Biochemist: The target is an archaeal UBC core domain-containing protein: MPLPKEILKQRLEHELAICRRKLRHEIICSDETFSNFPVQITVNMKGVPAPVMRNGILTHRYNHKFLIEITEDYPYQKPIIRWQTDIFHPNIMIPEDGGYVCTKLLDDWDFSSNLLSFFKGIESLLCNPNPSNPYGTDSCTRAAEYFYKHPEYKPPMIVEKKPTIGIVKPAGKDEGKEVKKEEKTPEETTEKKESNPSEN

The starting binder is a nanobody, numbered sequentially along its chain: QVQLVESGGGLVQAEGSLRLSCLVSGDLISKGVMGWYRQAPGKQREFVARINIKDRTKYADSVRGRFTISKDNSKKTLYLQMGSLQPEDTAVYYCRLLMPNSYWGQGTQVTVSS

Computed backbone of the complex, before any changes:
Amino acid sequence: MPLPKEILKQRLEHELAICRRKLRHEIICSDETFSNFPVQITVNMKGVPAPVMRNGILTHRYNHKFLIEITEDYPYQKPIIRWQTDIFHPNIMIPEDGGYVCTKLLDDWDFSSNLLSFFKGIESLLCNPNPSNPYGTDSCTRAAEYFYKHPEYKPPMIVEKKPTIGIVKPAGKDEGKEVKKEEKTPEETTEKKESNPSEN
Amino acid sequence: QVQLVESGGGLVQAEGSLRLSCLVSGDLISKGVMGWYRQAPGKQREFVARINIKDRTKYADSVRGRFTISKDNSKKTLYLQMGSLQPEDTAVYYCRLLMPNSYWGQGTQVTVSS
């Protein structure tokens, strides 16, 4: 049973206000009154490196656009994401394929989940491609192949500039490049139930 | 809620043609990647063709040049035009929508006799 309209409106207003306050991203909502569902939210995400493939060379972009669709069943139904910008990622479809994002790789969703943690999960996914269970699209399978062959991949990190007085070593700093300890629930990503196989 | 209903299968002579159709519920045909897969008796389901939202297509090597995938968003229908059919094309053909989970139709039998 969906939340009462006024409760859902208050919750979404509150969560979006938190996101706008805490994130650098531009967040544009199609209906700030939350009267006509589904509501579409456009996010212009800034300063997060994600892989792109250009002329056979992996590089990165730092600004991304995606759409969030929220239905009147929120939060019982988590948002649906449609990626809108160029991407080379096993768990994110290119826009031409629908732009869907494998949100099963994020934290478990429940009634207490919120948009702030959702957006932070998307940032983490961008930085941590999971080649084990790509979507069955051409771009996602090619990306999975690439990252399977490059397990050393780490996104570019903006290292805080320290005063160089007396030191220089980035010794403890390289670690951030490497994988994270927090395991997404990697056991199955693309959710194809009877994935009887012959999938290209 | 997602429904995919294939039709157009049947018995056809070798070198013949068939056109498969898949009716897609709602306006979902424009929301993801559509495709055709097939499963012959005793074999695993295999990829045949797919078409994305921008009408870019991909084909299995075994059907390239003989089969054509297309769709008509206004009729909510995915098509597979199959030409130069051979007995090896005999299978149950399945319509698929990837959005982002896979949704499958019930299948339609294609039998190619020699």

How does it sit?

Structural biologist: Its CDR2 lies against the target's Glu96 and Asp97 and reaches Asp138. CDR3 rests on the target's Met93, Tyr100, Tyr135 and Gly136, while CDR1 meets Asp97 and Tyr100. Every structure and every gain, loss or tie here is computed, not measured.

Biochemist: Does swapping the binder's isoleucine 53 to leucine tighten or loosen binding?

Structural biologist: It is predicted to tighten it, so leucine stays. This CDR2 residue keeps its backbone hydrogen bond to the target's Glu96 and its contact with Asp97, and adds Gly98. Branching farther from the backbone may fit better. The pose shifts too, taking binder Lys31 away from the target's like-charged Arg82 but bringing binder Lys58 near Arg142.

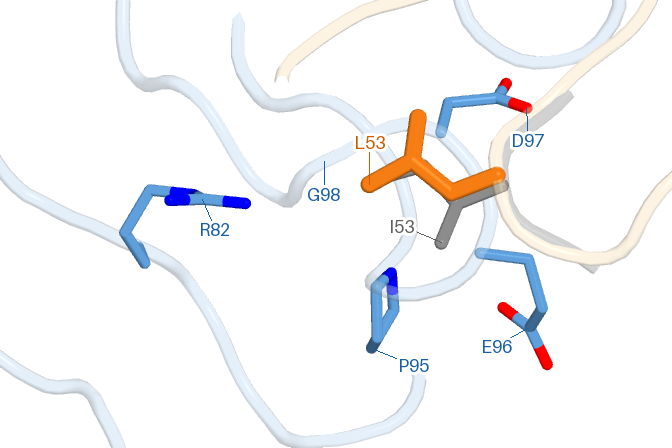
Isoleucine 53 (gray) to leucine (orange), with target residues in blue, including Glu96, Asp97 and Gly98. These views use one predicted model apiece and draw its polar contacts as dashes; the text counts only contacts that most of the models share.

Biochemist: Does binding drop with leucine 98 to phenylalanine, in CDR3?

Structural biologist: Yes, in the prediction. Leucine touches the target's Met93 and Gly136; the ring trades Met93 for Thr137. Its bulk may force the accompanying shift, which returns binder Lys31 to the target's Arg82.

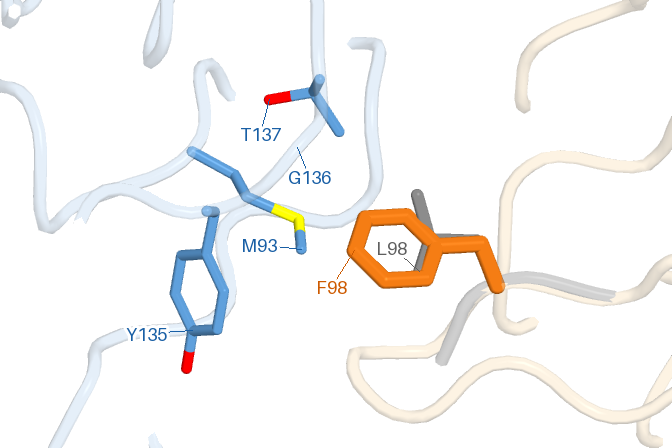
Leucine 98 to phenylalanine near target Met93, Gly136 and Thr137, with the old binder overlaid on the new pose.

Biochemist: Would arginine 96 to glycine, also in CDR3, be better or worse?

Structural biologist: Far worse, computationally, with no reliable pose. Arginine only grazes the target's Gly136, so perhaps flexible glycine unsettles the binder's own loop.

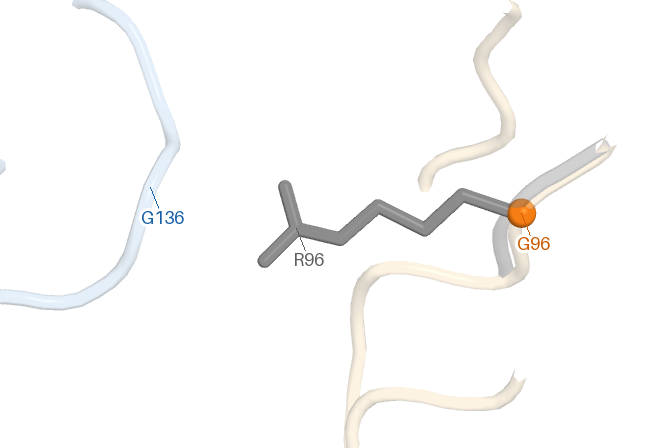
Arginine 96 to glycine near target Gly136, with the variant overlaid on the earlier pose.

Biochemist: How does leucine 53 to phenylalanine compare with the best design so far?

Structural biologist: Its predicted binding is much weaker, and its placement uncertain. Leucine fits against the target's Asp97 and Gly98, where a ring may be too large to preserve the backbone bond to Glu96.

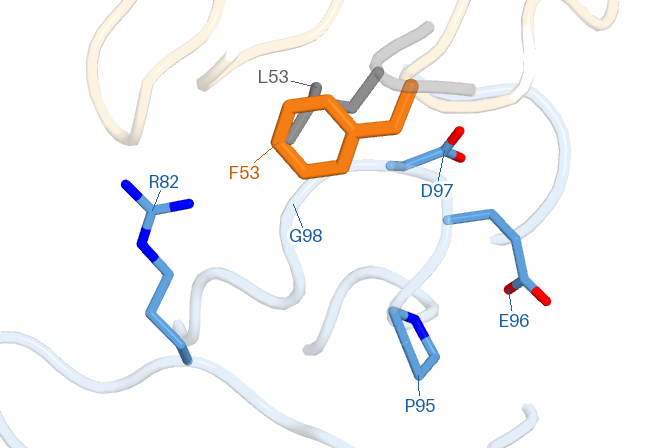
Leucine 53 to phenylalanine beside target Glu96, Asp97 and Gly98.

Biochemist: Is asparagine 52 to serine, in CDR2, worth making for tighter binding?

Structural biologist: No, it is expected to bind far worse, and no convincing pose emerges. Asparagine lies against the target's Glu96 and hydrogen-bonds to Asp97. Serine may be too short to do both.

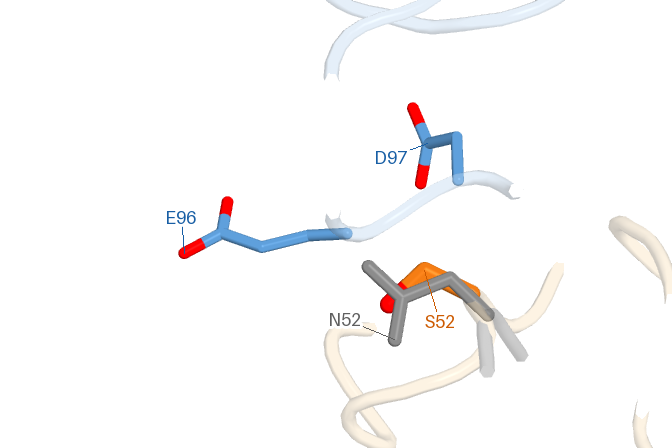
Asparagine 52 to serine beside target Glu96 and Asp97.

Biochemist: Does the binder attach better with arginine 96 to glutamate?

Structural biologist: No, about as before in the model. The faint touch on the target's Gly136 goes, and a shift separates binder Lys58 from the target's Arg142. Positive charge at this position seems dispensable.

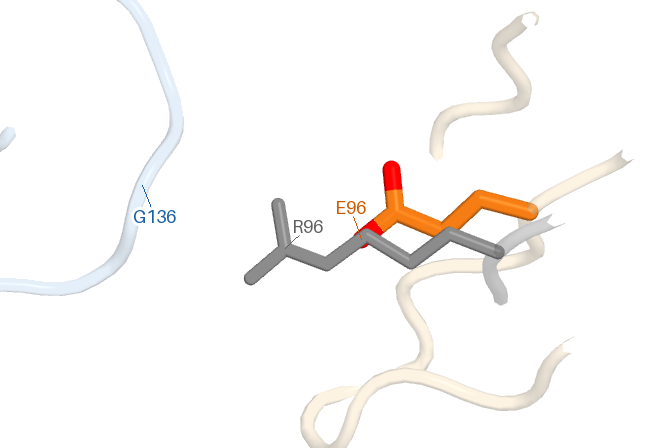
Arginine 96 to glutamate near target Gly136.

Biochemist: Is binding tighter or looser with arginine 50 to aspartate, in CDR2?

Structural biologist: Neither, by prediction. Arginine only brushes the target's Gly136, Thr137 and Asp138, and aspartate makes no lasting contact as the pose moves. There is apparently little to lose at this stage.

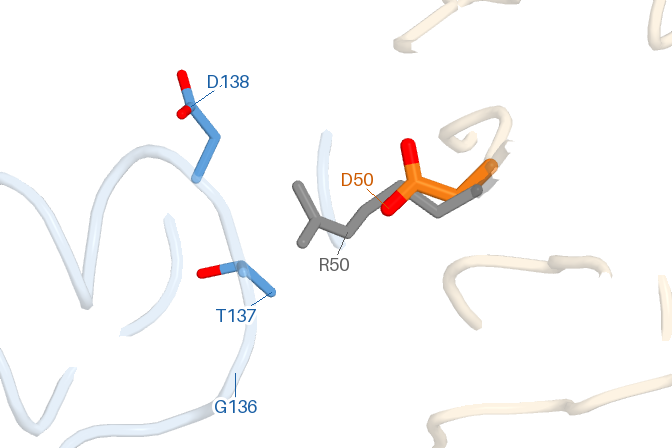
Arginine 50 to aspartate near target Gly136, Thr137 and Asp138.

Biochemist: Does lysine 31 to arginine, in CDR1, lower binding?

Structural biologist: No, predicted binding stays level despite a shift. Both residues hydrogen-bond to the target's Tyr100 through their backbone, which probably makes the side chain secondary.

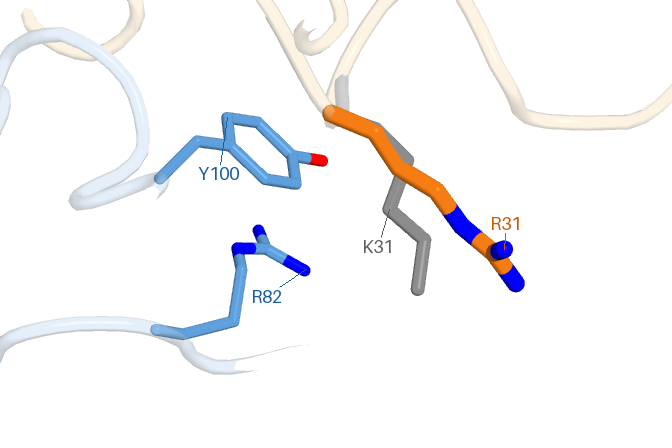
Lysine 31 to arginine near target Arg82 and Tyr100, with the old binder overlaid on the new pose.

Biochemist: Would methionine 99 to lysine, in CDR3, help or hurt?

Structural biologist: It is predicted to hurt. Both lie against the target's Tyr100, so the contacts don't explain it. Possibly a charged tip is costlier to shield from water there than methionine's nonpolar chain.

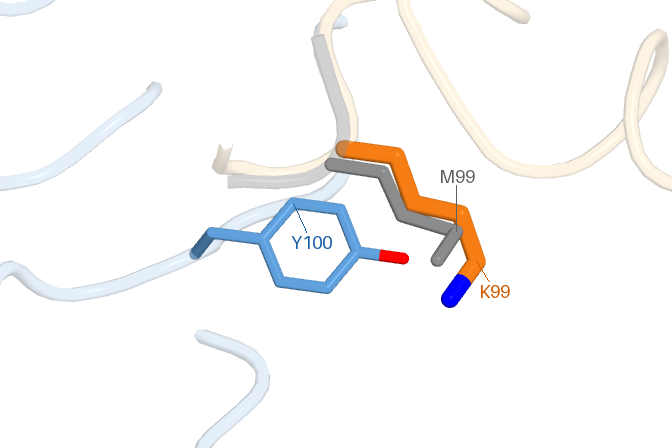
Methionine 99 to lysine against target Tyr100.

Biochemist: How does asparagine 52 to tyrosine compare?

Structural biologist: Modelled binding is much weaker. Tyrosine hydrogen-bonds to the target's Asp138 instead of Asp97, and touches Thr137 instead of Glu96. In the shifted pose, binder Arg56 gains salt bridges to Asp97 and Asp138, and binder Arg50 bonds to Gly136. But binder Leu53 and Lys54 both lose the target's Glu96, suggesting that this anchor outweighs the new bonds.

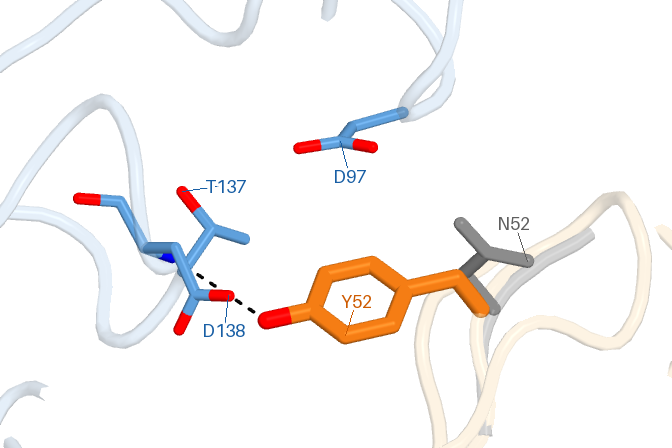
Asparagine 52 to tyrosine near target Asp97, Thr137 and Asp138, with the old binder overlaid on the new pose.

Biochemist: Is lysine 58 to tyrosine, in CDR2, worth making?

Structural biologist: Yes, it is predicted to bind better, and is carried forward. Lysine forms a salt bridge with the target's Asp138 but sits near its positive Arg142. Tyrosine still covers Asp138, and removing the repulsion may repay the lost bridge. Binder Arg50 also gains a hydrogen bond to the target's Gly136 backbone, while binder Leu53 loses Gly98.

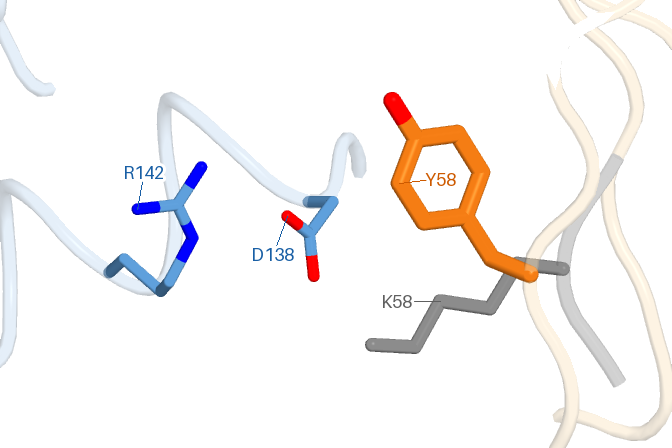
Lysine 58 to tyrosine beside target Asp138 and Arg142.

Biochemist: Does the binder attach better with leucine 98 to isoleucine?

Structural biologist: Yes, in the model, so this joins Leu53 and Tyr58. Isoleucine keeps the target's Gly136 and trades Met93 for Thr137. Phenylalanine does that too, so the difference may lie in a compact shape and how the binder settles. Here binder Val33 reaches Thr137 and binder Arg50 forms a salt bridge with Asp138, though binder Pro100 leaves Tyr135.

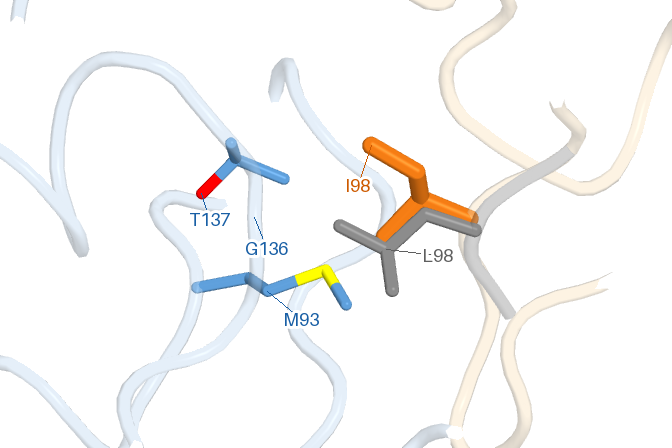
Leucine 98 to isoleucine near target Met93, Gly136 and Thr137, with the old binder overlaid on the new pose.

Biochemist: Does arginine 56 to threonine, in CDR2, tighten or loosen binding?

Structural biologist: Neither; the prediction is about the same. The pose moves, but neither residue holds a steady contact with the target, which fits the indifference.

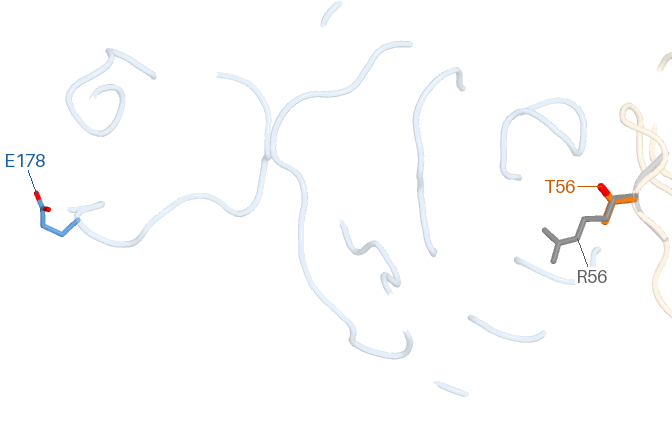
Arginine 56 to threonine, shown with target Glu178.

Biochemist: Does binding fall with arginine 96 to serine?

Structural biologist: Yes, computed binding falls. The light contact with the target's Gly136 disappears, although a shift gives binder Pro100 a backbone hydrogen bond to Tyr135. Those changes don't account for the decline.

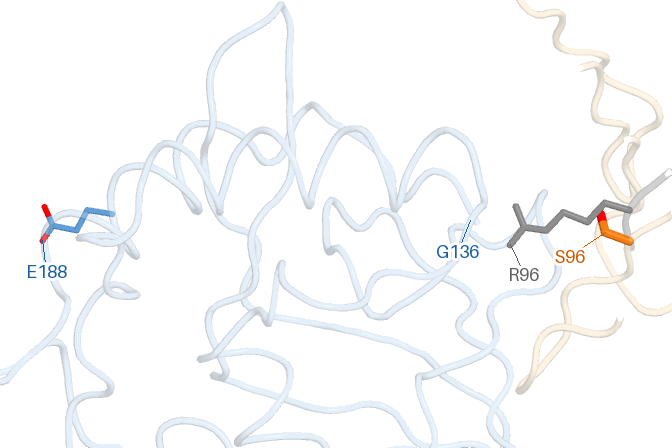
Arginine 96 to serine, shown with target Gly136 and Glu188.

Biochemist: Would asparagine 52 to glutamine be better or worse?

Structural biologist: Far worse in the prediction, with no dependable pose. The amide remains but extends one carbon farther. Taken with serine and tyrosine, this suggests that the target's Glu96 and Asp97 call for asparagine's exact reach.

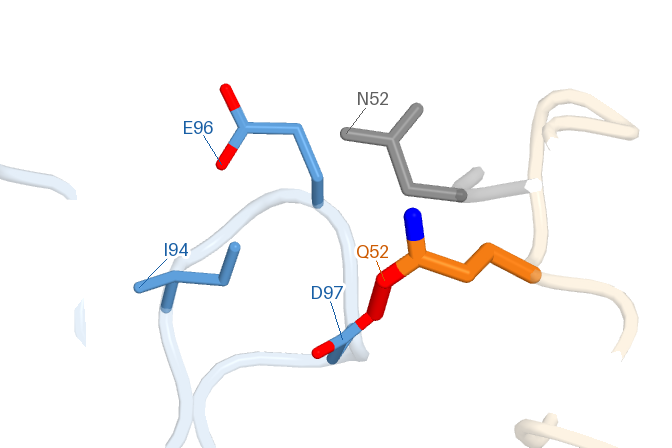
Asparagine 52 to glutamine near target Ile94, Glu96 and Asp97.

Biochemist: How does arginine 96 to histidine compare with the best design so far?

Structural biologist: It is expected to bind more weakly. It loses the target's Gly136, while a shift returns binder Pro100 to Tyr135. Since glutamate is tolerated, albeit in an earlier design, a longer, flexible side chain may support CDR3 better than glycine, serine or histidine.

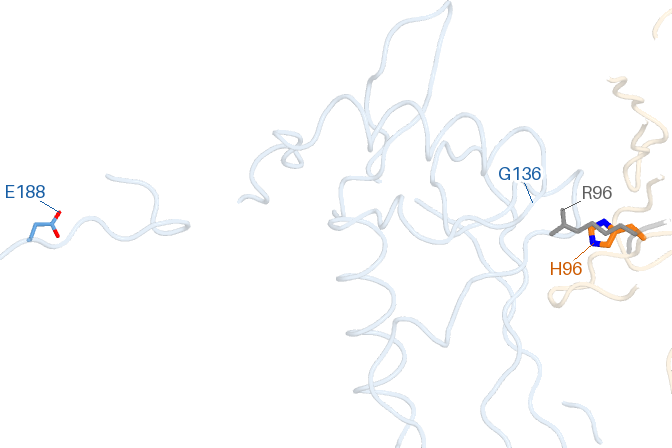
Arginine 96 to histidine, shown with target Gly136 and Glu188.

Biochemist: Which design is best after these rounds?

Structural biologist: The one with Leu53, Tyr58 and Ile98, predicted to bind far better than the start, with a confidently modelled interface: QVQLVESGGGLVQAEGSLRLSCLVSGDLISKGVMGWYRQAPGKQREFVARINLKDRTYYADSVRGRFTISKDNSKKTLYLQMGSLQPEDTAVYYCRLIMPNSYWGQGTQVTVSS

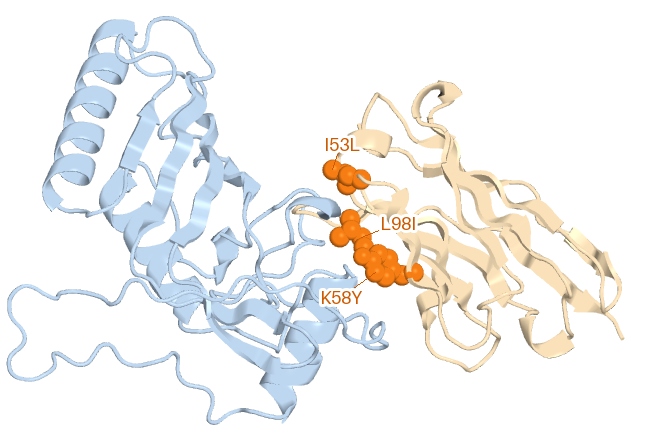
The final complex, with the target pale blue, the binder pale orange and the changed side chains as orange spheres.

Biochemist: So what does this target want from a binder?

Structural biologist: The predictions favor a close fit to its Glu96 and Asp97, with the binder's Asn52 supplying a short amide, Leu53 a backbone hydrogen bond and Lys54 further packing. Along the target's Gly136 to Asp138, they favor compact, nonpolar Ile98 and uncharged Tyr58, with Val33 packing alongside and Arg50 pairing with Asp138, though that arginine is replaceable earlier on. The target's Tyr100 takes the binder's nonpolar Met99 and Pro100 and a backbone bond from position 31.

On the binder, they argue against resizing Asn52, placing phenylalanine at 53 or 98, putting lysine at 99 or near the target's Arg142, and using glycine, serine or histidine at 96. Extra salt bridges appear to be a poor trade for the hold on the target's Glu96.